# Mutating a minibinder against ejaculatory bulb-specific protein 3-like

The starting design is a 67-residue minibinder, and its target is ejaculatory bulb-specific protein 3-like from Nesoprosopis, possibly a single domain of it. All structures and binding effects here are inferred by computation; none is an observation.

Target sequence: MRCYIVLLTLSLLACTYAQDRYSDRYDNIDILSILGNEQQRNEYYNCLMGMGPCVTEAQNYFKGIFPEMITTNCRKCTPRQNVYLFMVQNWYQRNQPERWTALVNRMNSIQQQSQPSGT

Starting design: SLEEIARELIEALREAAENGENPKRIKNIAKILLEIFKEYESENGDPDAEELLEELKELLEDIDDSQ

Folding the sequences together gives this model.
């Protein structure tokens, strides 16, 4: 019993620990260029809103995790992803608060829905 | 513009510090912003980025000096 418990707990801890945070694979995006350029900023926004294509791997990745990021207050974010959300939220709340509200509402809707189609 | 975005972020952190918000959280955000600004400067060579780097370093020092 003791060997089984130790083996099971080690296995559970490794699985849980390995999946406690989002991947940091795209924690190298040029967030300042994106926010500072209207066209790049809108490309990301439209991708997240489902109003336009997601044209980069980073856009596709962040679209996939963003509903959970918003609704959990970035619970699983890397430290860098927390700062990305701070930067994006601060910009939209100061400059385009209605678009921020719309984005948050969509993220809440996506996260609450059963997803038989995967959208 | 980049300068407006960066100054708004620095101002937001300065206001949080003045309002007595968690200084450890503010320092952690500022350190990562500094890394982000350094990466932007390195990739783009933007003279505005160099000035913003200095402003953010001053903010970080001010937070440390306030305690």
């Amino acid at each position: 019993m003791r060997c089984y418990i130790v083996l099971l707990t080690l296995s559970l801890l490794a699985c849980t620990y390995a999946q406690d945070r989002y991947s940091d694979r795209y924690d190298n995006i040029d967030i300042l260029s994106i926010l500072g350029n209207e066209q790049q900023r809108n490309e990301y926004y439209n991708c997240l809103m489902g109003m336009g294509p997601c044209v980069t791997e980073a856009q596709n990745y962040f679209k996939g995790i963003f509903p959970e990021m918003i609704t959990t207050n970035c619970r699983k974010c890397t430290p860098r992803q927390n700062v990305y959300l701070f930067m994006v939220q601060n910009w939209y709340q100061r400059n385009q608060p209605e678009r921020w509200t719309a984005l948050v509402n969509r993220m809440n809707s996506i996260q609450q829905q059963s997803q038989p189609s995967g959208t | 513009s980049l300068e407006e975005i960066a100054r708004e972020l620095i101002e937001a952190l300065r206001e949080a510090a003045e309002n007595g918000e968690n200084p450890k959280r503010i320092k952690n955000i500022a350190k990562i912003l500094l890394e982000i600004f350094k990466e932007y400067e390195s990739e783009n060579g933007d003279p505005d980025a160099e000035e913003l780097l200095e402003e953010l370093k001053e903010l970080l020092e001010d937070i440390d000096d306030s305690q």

The binder lays two helices against a mostly helical face of the target. On helix 1, Leu2 meets target Leu32, Ile5 lies against target Leu35 and Trp91, and Leu9, Ala12 and Leu13 gather around target Phe86. Binder Glu8 reaches target Arg94 and Asn95.

On helix 2, Ile29, Ile32 and Leu33 cover target Val83, while Ile36, Phe37 and Tyr40 surround target Leu32. Binder Glu35 and Glu39 form salt bridges with target Arg80, and binder Glu43 sits near target Asp30.

Each mutant is built from and compared with the template, the best design so far. Mutation names always refer to the binder.

## R25D

R25D is predicted to be neutral, and the template stays. Neither arginine nor aspartate at this helix 2 position makes a lasting contact with the target, which probably explains why reversing the charge matters so little.

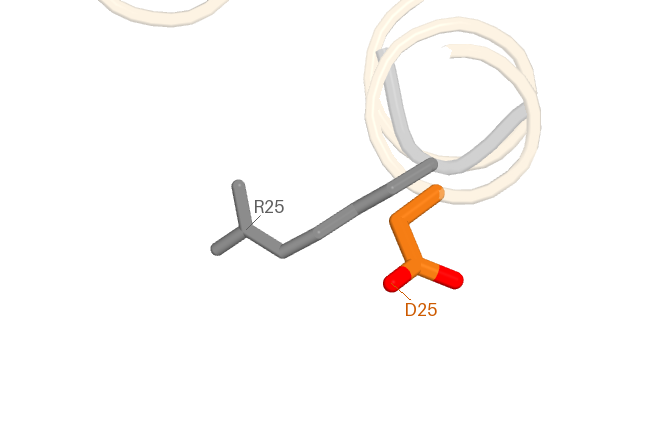
R25D, with no target residue near enough to draw; close-ups show old side chains in gray, new ones in orange and target residues in blue. The close-ups each come from a single predicted structure, whose polar contacts are dashed; some don't hold up in repeat predictions, and the text doesn't count them.

## L13M+L33Q+I36G

L13M+L33Q+I36G gives a large predicted loss and is dropped. The mutant has no reliable bound arrangement. In the template, Leu13 touches target Phe86, Leu33 covers target Val83 and Met87, and Ile36 fits against target Leu32, Tyr84 and Met87. A polar glutamine and a glycine would strip much of that hydrophobic surface, though the blame cannot be divided.

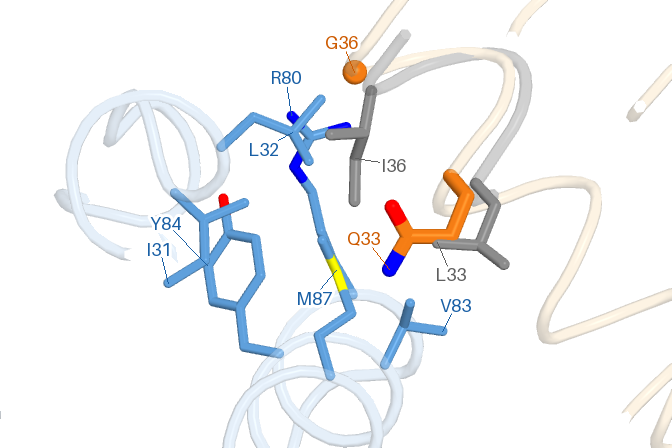
I36G and L33Q, overlaid on the template's pose, with target Leu32, Val83, Tyr84 and Met87.

## I5Y+L9T+L13Y

With I5Y+L9T+L13Y the modelled interface deteriorates, so the template is kept. Tyr5 retains target Leu35 and Trp91, adds Leu32 and Met87, and hydrogen-bonds to the Met87 backbone. Tyr13 still meets target Phe86. The smaller Thr9, however, only grazes target Phe86, Met87 and Asn90, and this loosening may outweigh the added contacts.

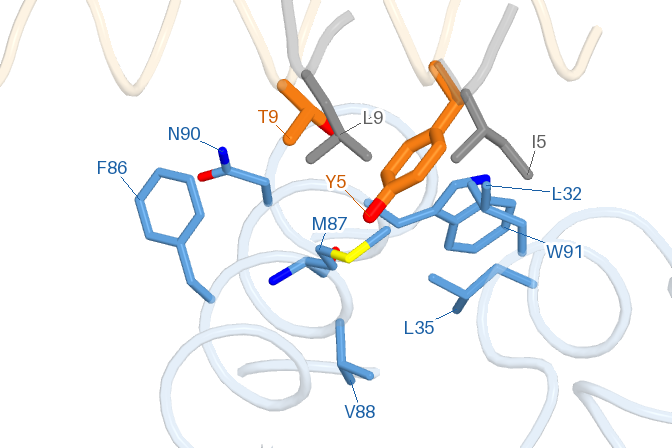
I5Y and L9T among target Leu32, Leu35, Phe86, Met87, Asn90 and Trp91.

## L2V

L2V brings a predicted gain and becomes the template. At the start of helix 1, valine rests against target Leu32 just as leucine does. The shorter side chain remains hydrophobic, but the contacts do not explain its advantage.

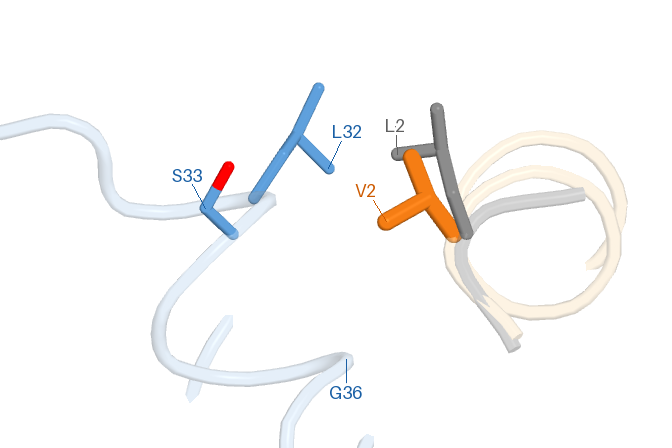
L2V beside target Leu32, Ser33 and Gly36.

## N28E

Predicted affinity is essentially unchanged by N28E, which is not adopted. Neither side chain at this helix 2 position engages the target steadily, so the new charge appears to have no partner there.

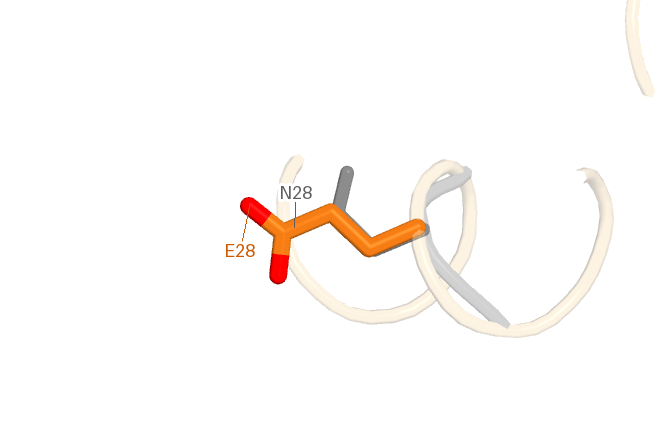
N28E, with no target residue within drawing range.

## E8D+L9K+E39Y

The E8D+L9K+E39Y mutant is far less likely to bind, by the model, and is discarded. Its position on the target is uncertain. Lys9 puts a charge where leucine lies against target Phe86, Met87 and Asn90, a plausible cause. Yet Asp8 also shortens the side chain touching target Arg94, and Tyr39 gives up a salt bridge to target Arg80.

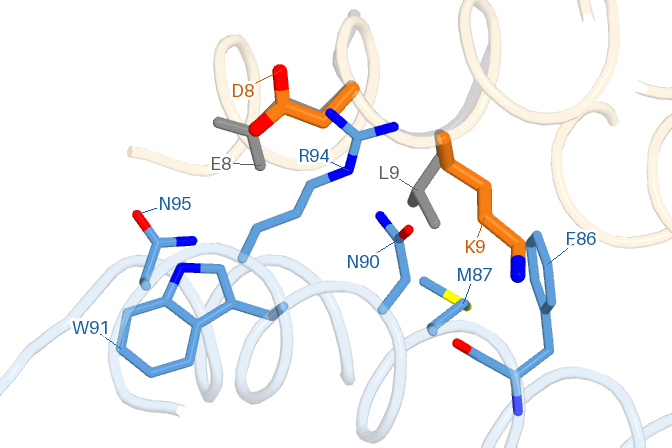
L9K and E8D, superimposed on the template's pose, with target Phe86, Met87, Asn90 and Arg94.

## I32K

I32K is predicted to be deleterious and is left behind. Isoleucine on helix 2 spans target Pro79, Arg80 and Val83, whereas lysine keeps only Val83. Binder Ile36 now touches target Arg80, but the salt bridge from binder Glu35 disappears. A positive charge likely suits this spot poorly, as it replaces nonpolar contact right beside an arginine.

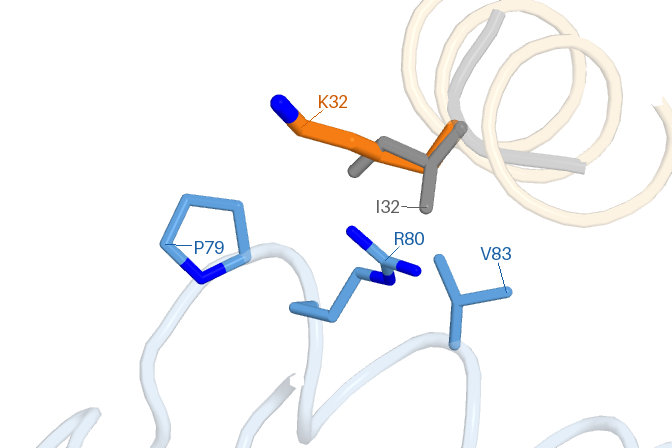
I32K next to target Pro79, Arg80 and Val83.

## L13Y+I32S+E35K

Predicted affinity decreases sharply with L13Y+I32S+E35K, and the template stands. Ser32, like lysine before it, holds only target Val83, and binder Ile36 again picks up target Arg80. Lys35 trades the Arg80 salt bridge for a glancing contact between like charges, while Tyr13 hardly reaches target Phe86. Any of these may contribute.

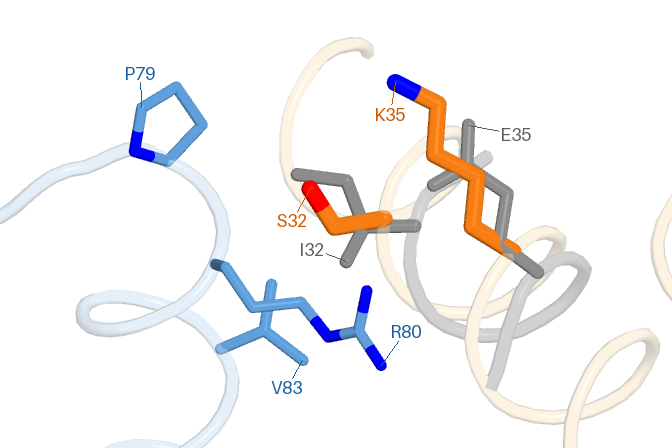
I32S and E35K facing target Pro79, Arg80 and Val83.

## L9Y+E35D+F37N

A large predicted loss follows L9Y+E35D+F37N, which is set aside. Tyr9 keeps leucine's contacts with target Phe86, Met87 and Asn90, though its bulk may fit less well. Asp35 seems too short to bridge to target Arg80, and polar Asn37 only brushes target Leu32, against which phenylalanine sits firmly. The individual costs are unresolved.

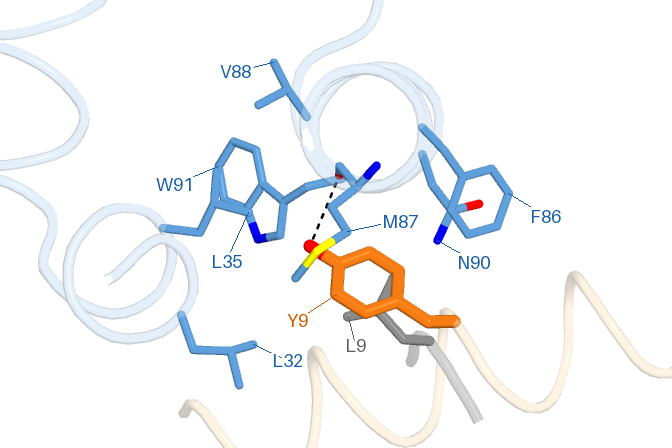
L9Y amid target residues including Phe86, Met87, Asn90 and Trp91.

## I36A

I36A makes the modelled interface deteriorate severely and is rejected. In this template, Ile36 nestles among target Ile31, Leu32, Tyr84 and Met87; with alanine, no dependable placement emerges. A methyl group probably cannot fill this hydrophobic site. Removing bulk here is enough by itself, which fits the earlier result with glycine.

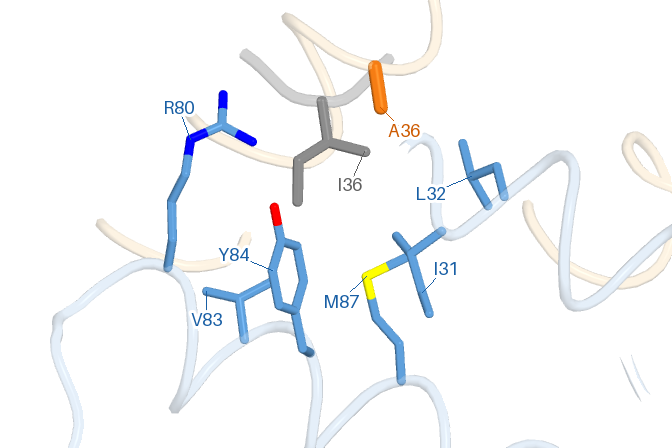
I36A with target Ile31, Leu32, Tyr84, Met87 and their neighbours.

## E8L

E8L yields neither a clear predicted gain nor a loss, so glutamate stays. Leucine keeps the contact with target Arg94 and adds target Asn90, which binder Leu9 gives up. This helix 1 position apparently does not need a negative charge.

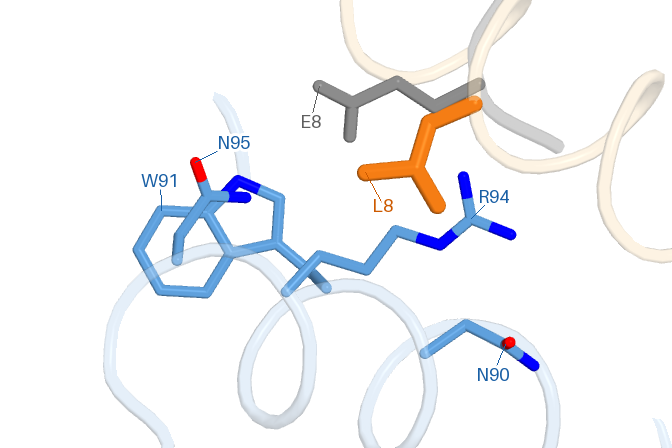
E8L near target Asn90, Trp91, Arg94 and Asn95.

## I5S+E15Y+Y40Q

I5S+E15Y+Y40Q is predicted to be strongly deleterious and goes no further. The mutant finds no convincing fit. Ser5 removes the hydrophobic bulk facing target Leu35 and Trp91, and Gln40 replaces the ring lying on target Leu32 and Ser33. Glu15 only skims target Arg94 in this template, so the other two mutations are the likelier causes.

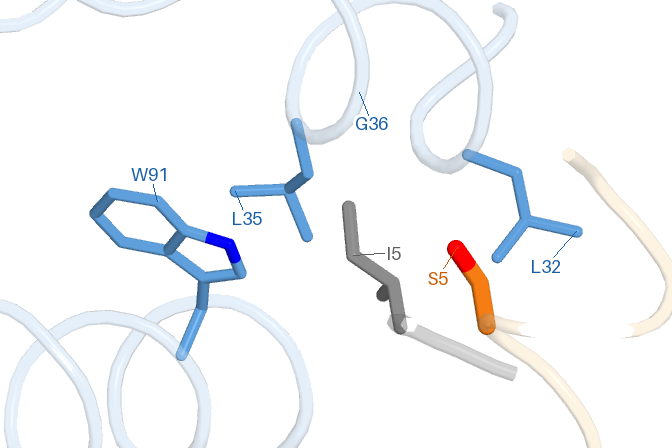
I5S with target Leu32, Leu35, Gly36 and Trp91.

## A6I+I26L+E43K

Predicted affinity increases with A6I+I26L+E43K, the new template. Ile6 reaches target Leu32, which alanine does not. Lys43 replaces a like-charge approach to target Asp30 with a salt bridge. Position 26 stays clear of the target, and binder Tyr40 loses target Ser33. Both the added hydrophobic contact and the charge reversal could help, but neither is tested alone.

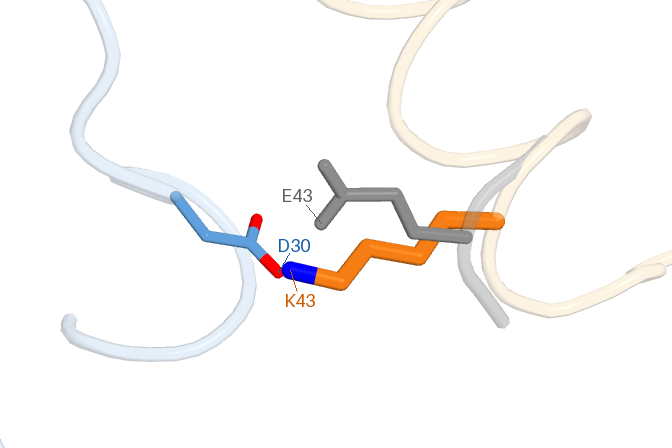
E43K and target Asp30.

## A12G+A17F+N28E

The modelled interface improves with A12G+A17F+N28E, and all three are carried forward. Gly12, like alanine, lightly touches target Phe86 and Asn90, and also grazes Arg94. Positions 17 and 28 make no lasting target contact. Elsewhere, binder Glu8 gains a backbone hydrogen bond to target Asn90, and binder Glu11 meets target Arg94.

Glycine may let helix 1 settle closer, but this mutant does not isolate it. N28E alone is predicted to be neutral on an earlier template.

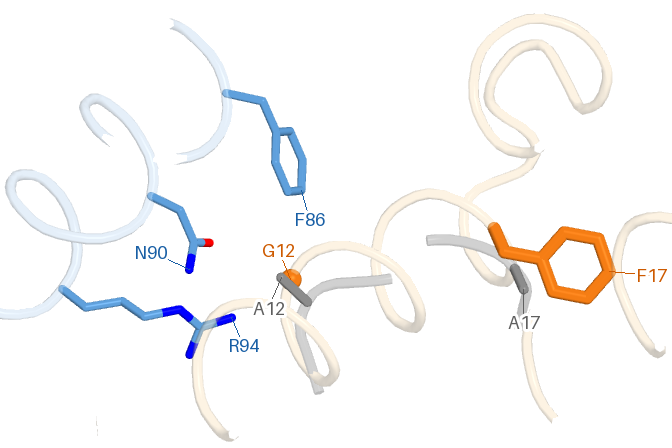
A12G and A17F with target Phe86, Asn90 and Arg94.

## E28M

E28M leaves predicted affinity about level and is not kept. Methionine reaches target Pro79 and Asn82, where glutamate has no steady partner. These contacts lie at the rim of the site and seem to add little.

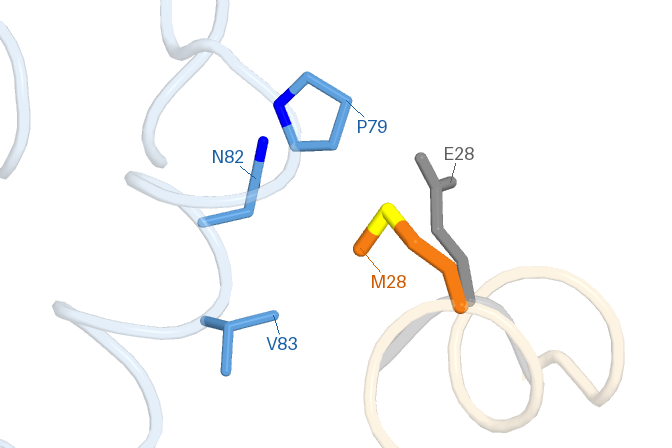
E28M beside target Pro79, Asn82 and Val83.

## E28D

By the model, E28D is about as likely to bind as the template, which remains. Aspartate stays out of steady contact, as glutamate does. Position 28 looks tolerant of every side chain tried.

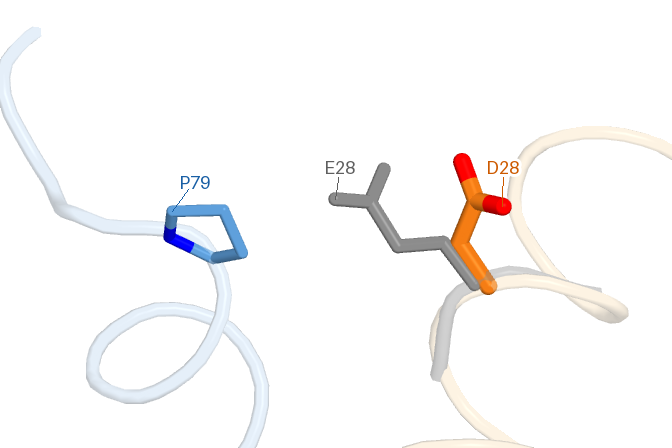
E28D and target Pro79.

## E8Q

E8Q is predicted to be neutral and is not taken up. Glutamine preserves the backbone hydrogen bond to target Asn90, the contact with Arg94 and the hydrogen bond to Asn95. As with leucine, the charge appears dispensable.

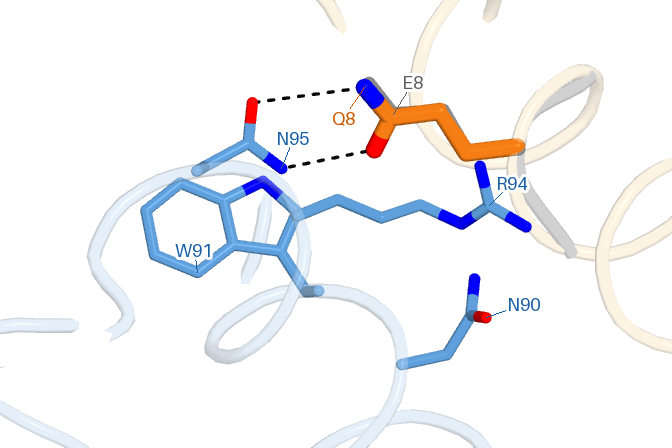
E8Q alongside target Asn90, Trp91, Arg94 and Asn95.

## I5Y+L33M+I36E

For I5Y+L33M+I36E the predicted loss is large, and the template holds. Tyr5 adds target Leu32 and Gly36 and again hydrogen-bonds to the target Met87 backbone. Met33 leaves target Val83 and Met87 for Phe86. Glu36 bridges to target Arg80 but loses Tyr84 and puts a charge against Ile31, Leu32 and Met87.

Binder Val2 gains target Gly36, while Glu8 loses target Arg94 and Leu9 loses target Phe86 and Asn90. A buried charge and a displaced helix 1 may together outweigh the new polar bonds.

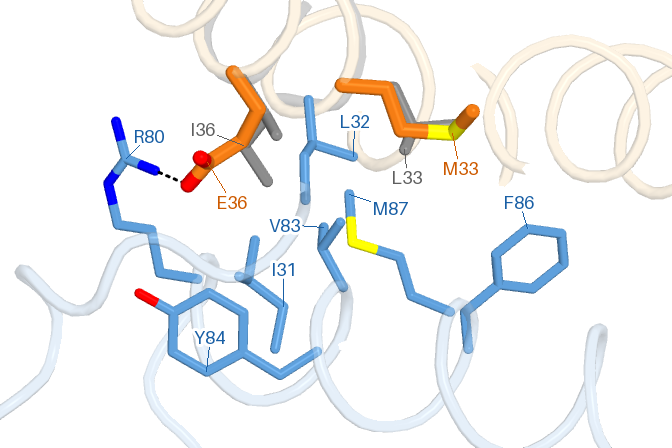
I36E and L33M among target Ile31, Leu32, Arg80, Val83, Tyr84, Phe86 and Met87.

## E8A+E35L+F37I

The modelled interface is about as good with E8A+E35L+F37I, so the template is unchanged. Ala8 keeps only the backbone hydrogen bond to target Asn90, Leu35 abandons the salt bridge to target Arg80, and Ile37 scarcely meets target Leu32. Binder Leu33 also loses target Val83. The contacts do not explain this tolerance, which cautions against blaming earlier losses on the Glu35 bridge alone.

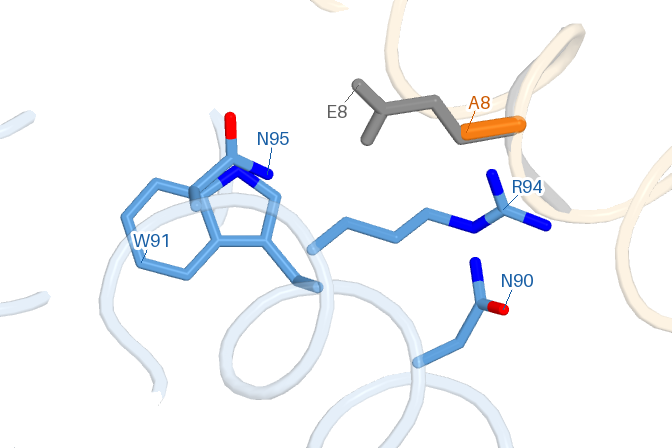
E8A with target Asn90, Trp91, Arg94 and Asn95.

## The final design and what the target wants

The best design is L2V+A6I+A12G+A17F+I26L+N28E+E43K, a large predicted gain over the start, with a confidently modelled interface.

Final design: SVEEIIRELIEGLREAFENGENPKRLKEIAKILLEIFKEYESKNGDPDAEELLEELKELLEDIDDSQ

In this complex, binder Glu15 forms a salt bridge with target Arg94. The bridge from binder Lys43 to target Asp30 is not among the steady contacts, so its value is uncertain.

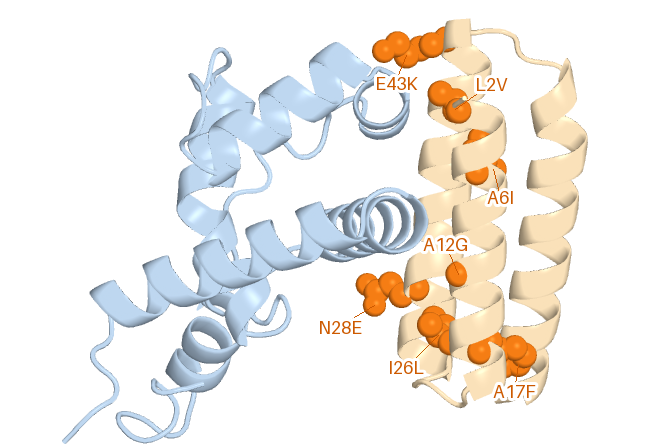
The final complex, with the target in pale blue, the binder in pale orange and side chains that differ from the start as orange spheres.

The predictions favor a continuous hydrophobic face across both binder helices. The clearest needs are a bulky nonpolar side chain at position 36, filling the site formed by target Ile31, Leu32, Tyr84 and Met87, and another at position 32, over target Pro79, Arg80 and Val83. Isoleucine serves at both, and valine is preferred to leucine at position 2.

Combined mutants also point, less directly, to keeping Ile5 against target Leu35 and Trp91, Leu9 and Leu13 against target Phe86, Leu33 against target Met87, and Tyr40 against target Leu32. Ile6, Gly12 and Lys43 belong to favored combinations without individual proof.

The rim is more forgiving. Acidic binder residues complement target Arg80 and Arg94, yet the Glu35 bridge can be spared in at least one combination, and positions 8, 25 and 28 accept substitution. The predictions argue against shrinking the central hydrophobic side chains or making them polar or charged, even when the replacement offers a new hydrogen bond or salt bridge.